# Mutating a minibinder against purine nucleoside phosphorylase

The target was a purine nucleoside phosphorylase, or possibly one domain of it, from an unclassified Bdellovibrionales bacterium.

Target sequence: MKTIQSQLLLQVPGIRHGFGTLEEPIPAGLQGAWGAKASLRQVHGAGIIELNYPGQNAESADGFFTRQVEIPTAIMTADCVPVLLARKDGKAVAAVHAGWRGTRARILRNLWDKLAAQHESPADWIAAVGPAIGSCCYNVSKELAEDFSREFKFYDHQFFLPRPLYLDLPQLNALELKSIGISQVEVLPLCTYCSQDSGGPLFNSYRRNPTEAGRQYSGLMRAQ

The binder began as a helical miniprotein of 82 residues: MVKELLKKLMSLVDEDDVTEFSRSDSVGDEDLPYQAREFIEETPPDELRRVLAYLEENSDDGILAAVYRAMARAIRRRLARQ

The site on the target consisted mostly of loops, including V43 and H44, Y138 to S141, and Y206 to R215, alongside helical segments bearing W100, R101 and E143. All structures and effects described here came from computer prediction, and none was confirmed by experiment. Each trial mutated the parent, meaning the best design up to that point, and was compared with it.

Trial 1. R23S shortened an arginine in the binder's second helix that hydrogen-bonded to the backbone of target V43. The predicted effect was negative, and the parent was retained. The variant could not be placed reliably on the target. Serine was probably too short to reach V43 from this position.

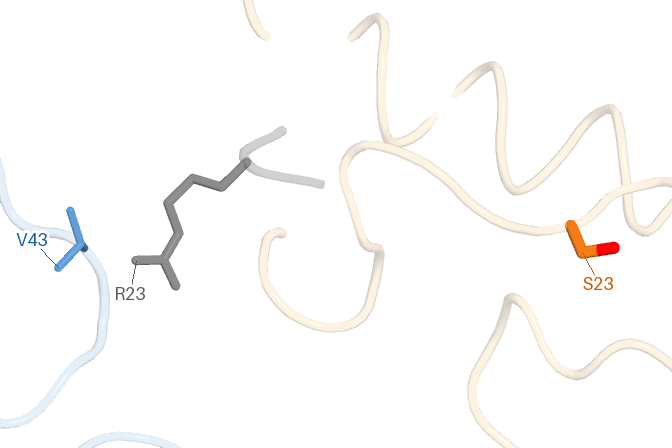
R23S overlaid on the parent's pose near target V43, with the old side chain gray, the new one orange and target residues blue. The close-ups each come from a single predicted structure, whose polar contacts are dashed; the text counts only contacts that most of the models share.

Trial 2. K7R + L64F changed a first-helix lysine that grazed target N209 to E212 and a fifth-helix leucine that packed on T211. The pair had a positive predicted effect and became the parent. R7 only brushed target R208 and P210, F64 still rested on T211, and binder R23 gained packing on V43. The larger ring may have covered T211 better, but neither mutation was tested alone.

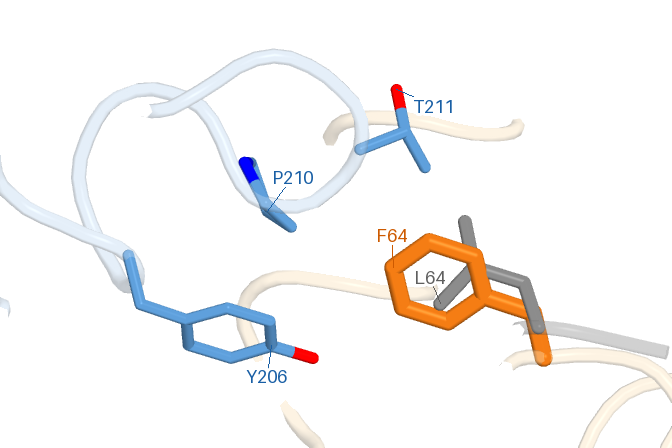
L64F beside target Y206, P210 and T211.

Trial 3. Y34S removed a third-helix aromatic ring that lay against target E143. The predicted effect was positive, so S34 was carried forward. The serine hydrogen-bonded to E143, suggesting that a small hydroxyl group suited this acidic neighbor better than a bulky ring did.

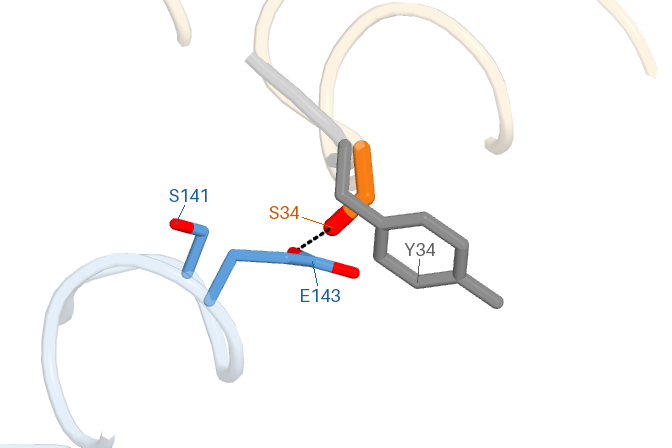
Y34S with target S141 and E143.

Trial 4. D14N + E20L + F64Y altered three contact residues. D14, in the loop after the first helix, packed on and hydrogen-bonded to target W100 and Y138 and formed a salt bridge with R207. E20 packed on R101, and F64 on T211. Together the mutations had a strongly negative predicted effect and were discarded. N14 retained hydrogen bonding to Y138 but exchanged the salt bridge for a hydrogen bond, L20 scarcely reached R101, and Y64 added a hydrogen bond to the P210 backbone. Removing acidic groups near target arginines may have contributed, though no single mutation could be blamed.

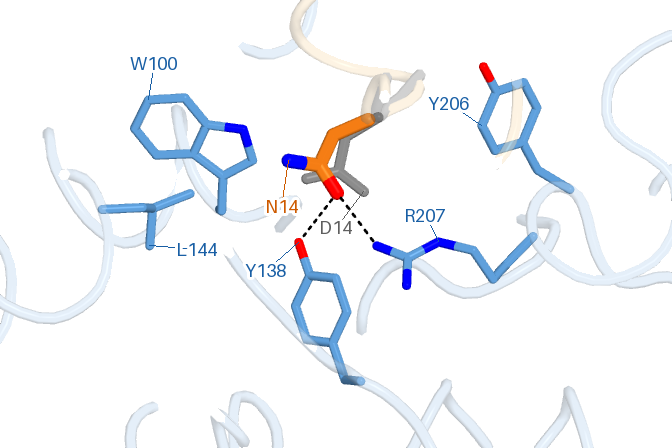
D14N among target W100, Y138, L144, Y206 and R207.

Trial 5. E15D + T19L + F64A changed two second-helix residues and removed the ring on target T211. E15 packed on target H44 and Y206 and paired with R215, while T19 packed on V43 and H44 and hydrogen-bonded to H44. The predicted effect was strongly negative, leaving the parent in place. No dependable binding arrangement emerged. Aspartate may have fallen short of R215, leucine lacked threonine's hydroxyl, and alanine offered little packing surface.

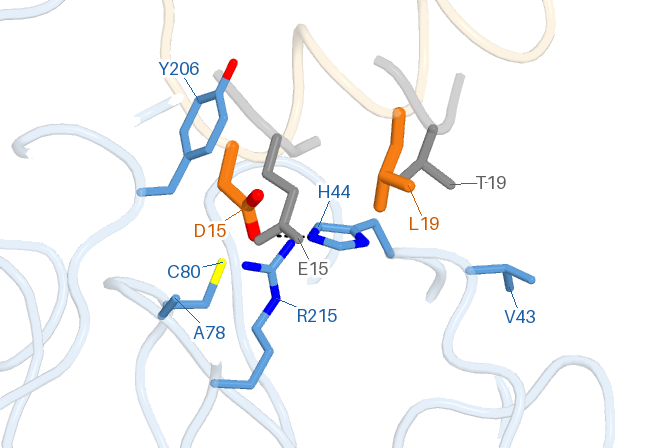
E15D + T19L near target V43, H44, Y206 and R215.

Trial 6. E15W + D16Q + F64V again replaced the partners of target R215 and T211, along with D16. That aspartate packed on target H44, G99, W100 and R101 and hydrogen-bonded to the backbone of W100 and R101. This combination was also dropped, with a large negative predicted effect. Its position on the target was uncertain. Losing neighboring negative charges while adding a bulky tryptophan plausibly disrupted the center of the interface.

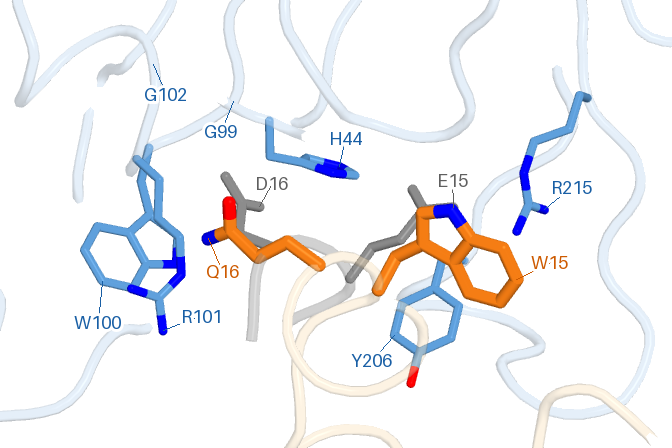
E15W + D16Q near target H44, G99, W100, R101, Y206 and R215.

Trial 7. D16E lengthened the acid that bonded to the backbone of target W100 and R101. Its predicted effect was negative, and D16 stayed. Glutamate kept the packing and the bond to W100 but lost the bond to R101, while binder T19 stopped packing on H44. Because the charge was unchanged, the result pointed to a need for aspartate's precise reach.

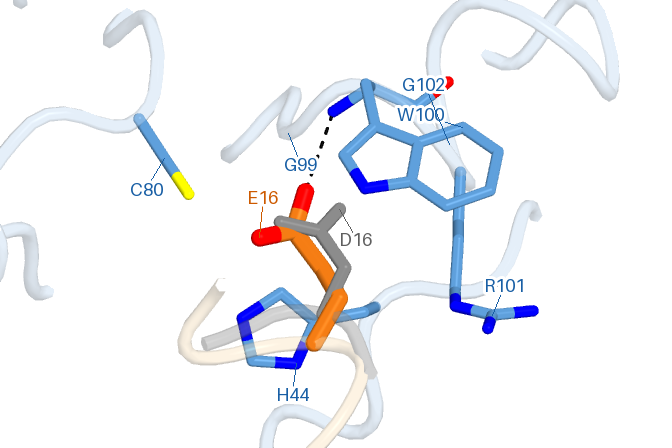
D16E with target H44, G99, W100 and R101.

Trial 8. D14S + E15R + T19E replaced the salt-bridge partners of target R207 and R215 and the threonine bonded to H44. The predicted effect proved strongly negative, and the parent stood. The variant had no trustworthy placement. An arginine facing R215 could have been repelled, although the accompanying mutations left the cause open.

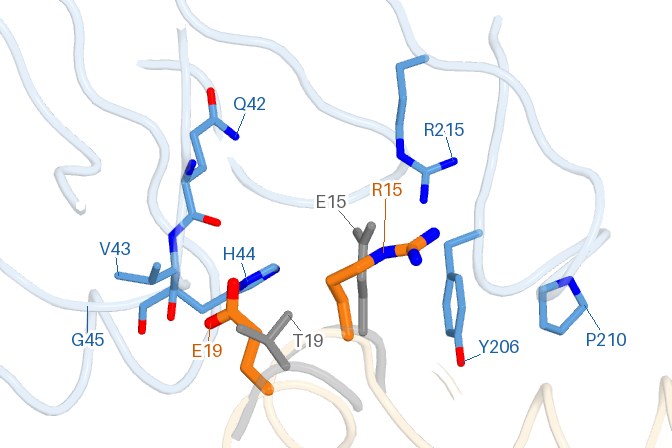
E15R + T19E overlaid on the parent's pose near target V43, H44, Y206 and R215.

Trial 9. D16S put a smaller, neutral residue in place of the aspartate nestled against target H44 and G99 to R101. A negative predicted effect ruled it out. Serine hydrogen-bonded to W100 and R101 but no longer packed on G99 or W100. Binder D14 also lost its R207 salt bridge and its packing on Y138, and T19 its packing on H44. With both longer and shorter replacements faring worse, aspartate appeared to help seat its neighbors.

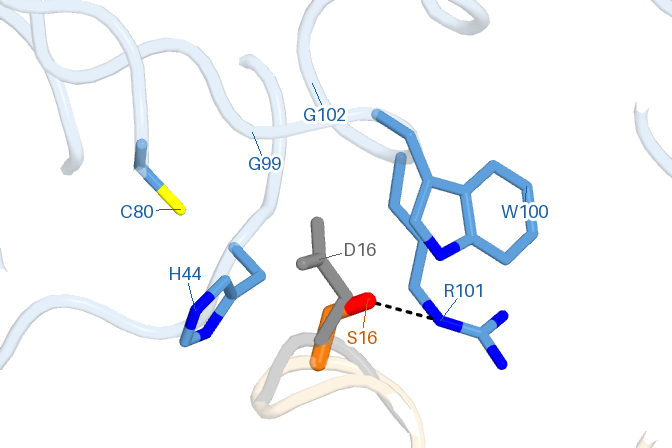
D16S with target H44, G99, W100 and R101.

Trial 10. D14R reversed the charge of the loop residue that contacted target W100, Y138 and R207. The predicted effect was strongly negative, so the mutation was not kept. No convincing complex was obtained. A long, positively charged side chain probably crowded the aromatic rings or repelled R207.

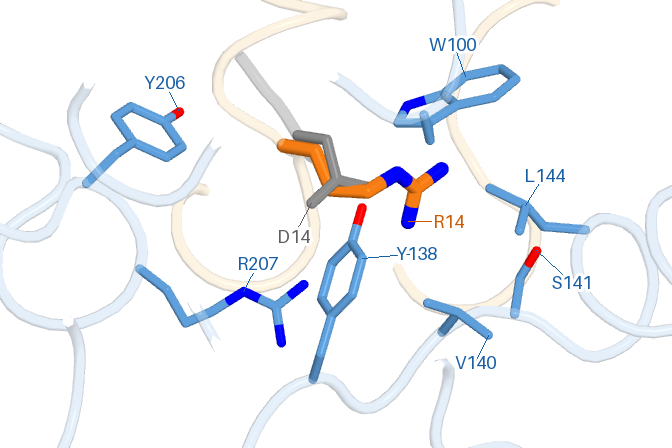
D14R near target W100, Y138, Y206 and R207.

Trial 11. V13T + D17E changed a loop valine whose backbone hydrogen-bonded to target Y206 and a second-helix aspartate that formed a salt bridge with R101. The pair was rejected after a large negative predicted effect. T13 hydrogen-bonded to Y206 and, through the backbone, to R207, but E17 only skimmed W100 and R101. Binder V18 gained packing on Y206 and R23 a bond to the V43 backbone, while E15 lost packing on H44. The new contacts may not have compensated for the missing salt bridge.

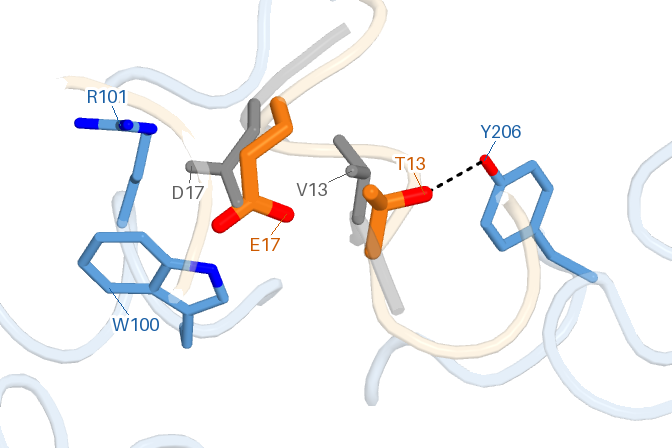
V13T + D17E with target W100, R101 and Y206.

Trial 12. D14P + G28S + R50E replaced the aspartate contacting target W100, Y138 and R207, plus a loop glycine and a fourth-helix arginine that made no consistent target contact. The predicted effect was positive, and all three entered the parent. P14 packed only on W100, S28 and E50 still lacked stable contacts, and binder D17 gained packing and a hydrogen bond with W100. Proline may have stiffened the loop and positioned D17, but the distant mutations could also have contributed. The R207 salt bridge was evidently dispensable in this setting.

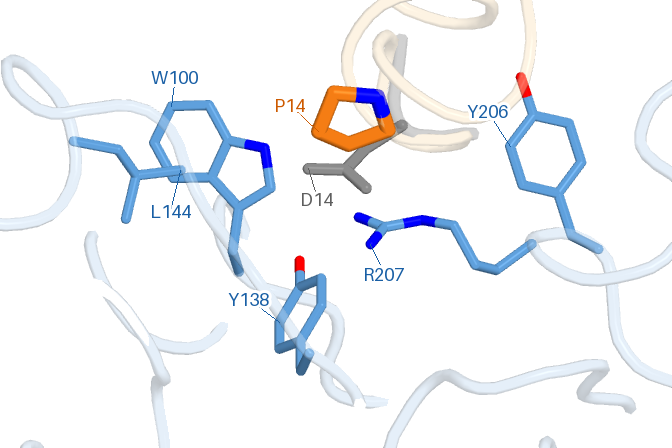
D14P among target W100, Y138, L144, Y206 and R207.

Trial 13. S11I enlarged a first-helix serine that packed on target R207 and made a backbone hydrogen bond with it. This had a strongly negative predicted effect, and serine was retained. Isoleucine packed on R207 and P210, but the backbone bond disappeared, as did binder D17's bond to W100 and S34's backbone bond to E143. The branched side chain may have nudged the binder out of position.

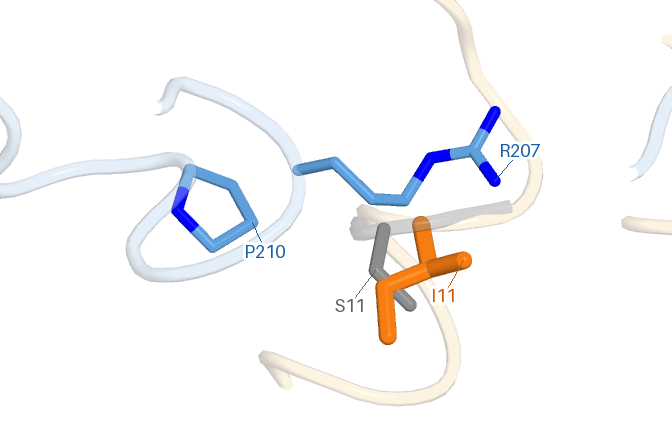
S11I beside target R207 and P210.

Trial 14. K3L + D17M + V18D replaced a lysine paired with target E212, the aspartate engaging W100 and R101, and a valine that lightly touched Y206. The predicted effect was negative by a wide margin, and the parent was unchanged. The binding geometry could not be established. Removing the salt-bridge partners of E212 and R101 was one possible cause, and introducing a charge beside Y206 was another.

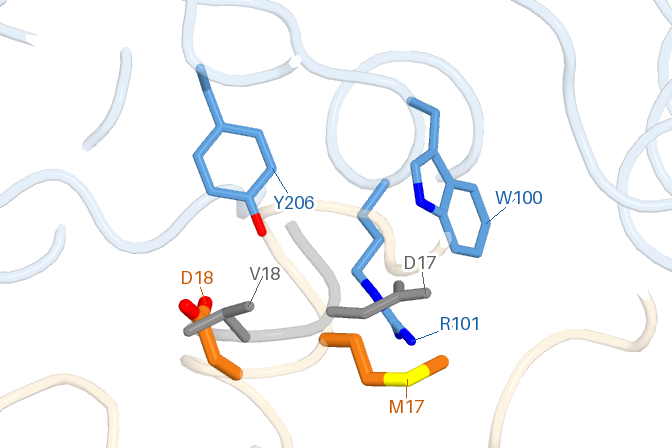
D17M + V18D overlaid on the parent's pose near target W100, R101 and Y206.

Trial 15. S11F introduced an aromatic ring where serine packed and backbone-bonded against target R207. With a strongly negative predicted effect, it was set aside. Phenylalanine preserved the backbone bond and packed on Y193 and R207, yet binder Q35 lost its hydrogen bond to target N139. As with isoleucine, extra bulk here seemed to disturb distant contacts.

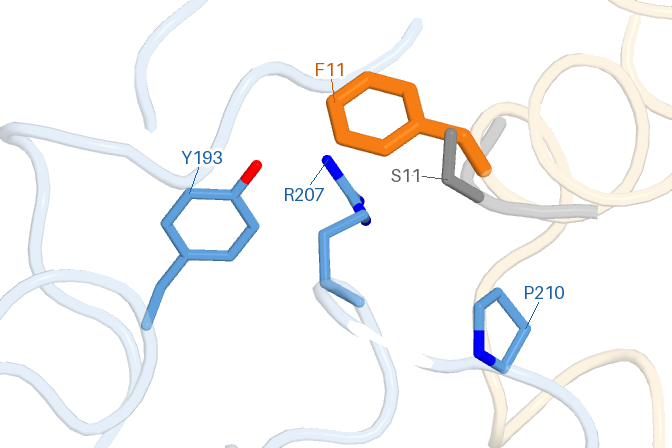
S11F with target Y193, R207 and P210.

Trial 16. D17S removed the carboxylate that paired with target R101 and hydrogen-bonded to W100. The predicted effect was strongly negative, and D17 remained. Serine barely reached W100, and binder S34 lost its backbone bond to E143. Binder E20 took up a salt bridge with R101, but that apparently could not replace aspartate's combined hold on W100 and R101.

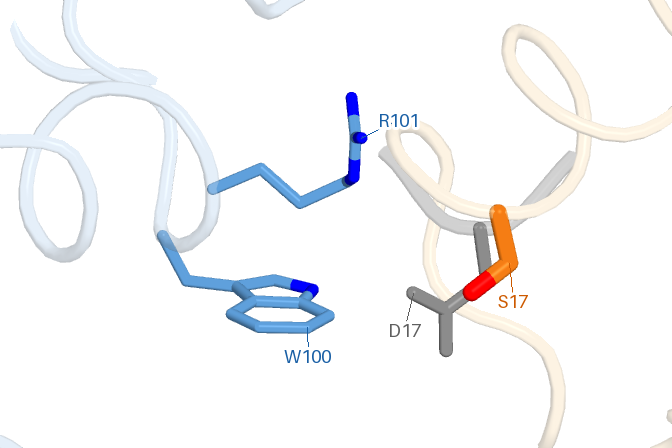
D17S with target W100 and R101.

The best design came from trial 12 and carried K7R + D14P + G28S + Y34S + R50E + L64F. Its predicted effect relative to the start was strongly positive, and its interface was modelled with confidence.

Final sequence: MVKELLRKLMSLVPEDDVTEFSRSDSVSDEDLPSQAREFIEETPPDELREVLAYLEENSDDGIFAAVYRAMARAIRRRLARQ

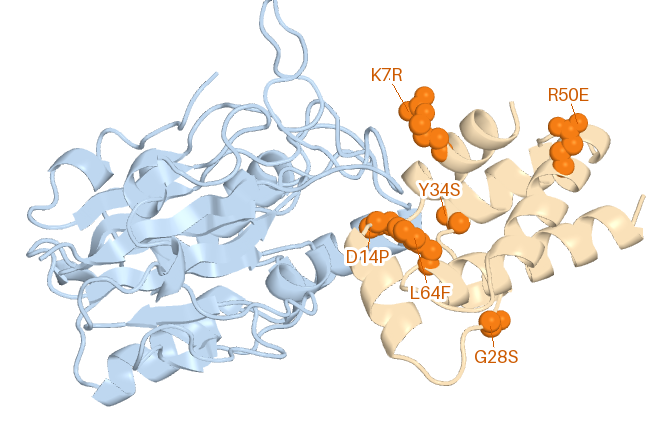
The final complex, with the target pale blue, the binder pale orange and side chains differing from the start as orange spheres.

The predictions favored an acidic start to the binder's second helix. Single mutations supported aspartate at position 16, against the backbone of target W100 and R101, and at position 17, engaging W100 and the charge of R101. Binder E15 facing target R215 and T19 against H44 also belonged to this core, although they were changed only in combinations.

Around that core, the predictions favored small serines at binder positions 11 and 34, beside target R207 and E143, and arginine over serine at position 23, near V43. Proline at 14 on target W100 and phenylalanine at 64 on T211 were part of favorable combinations. They disfavored bulky hydrophobic residues at 11, arginine at 14, and lengthening or neutralizing the aspartates at 16 and 17.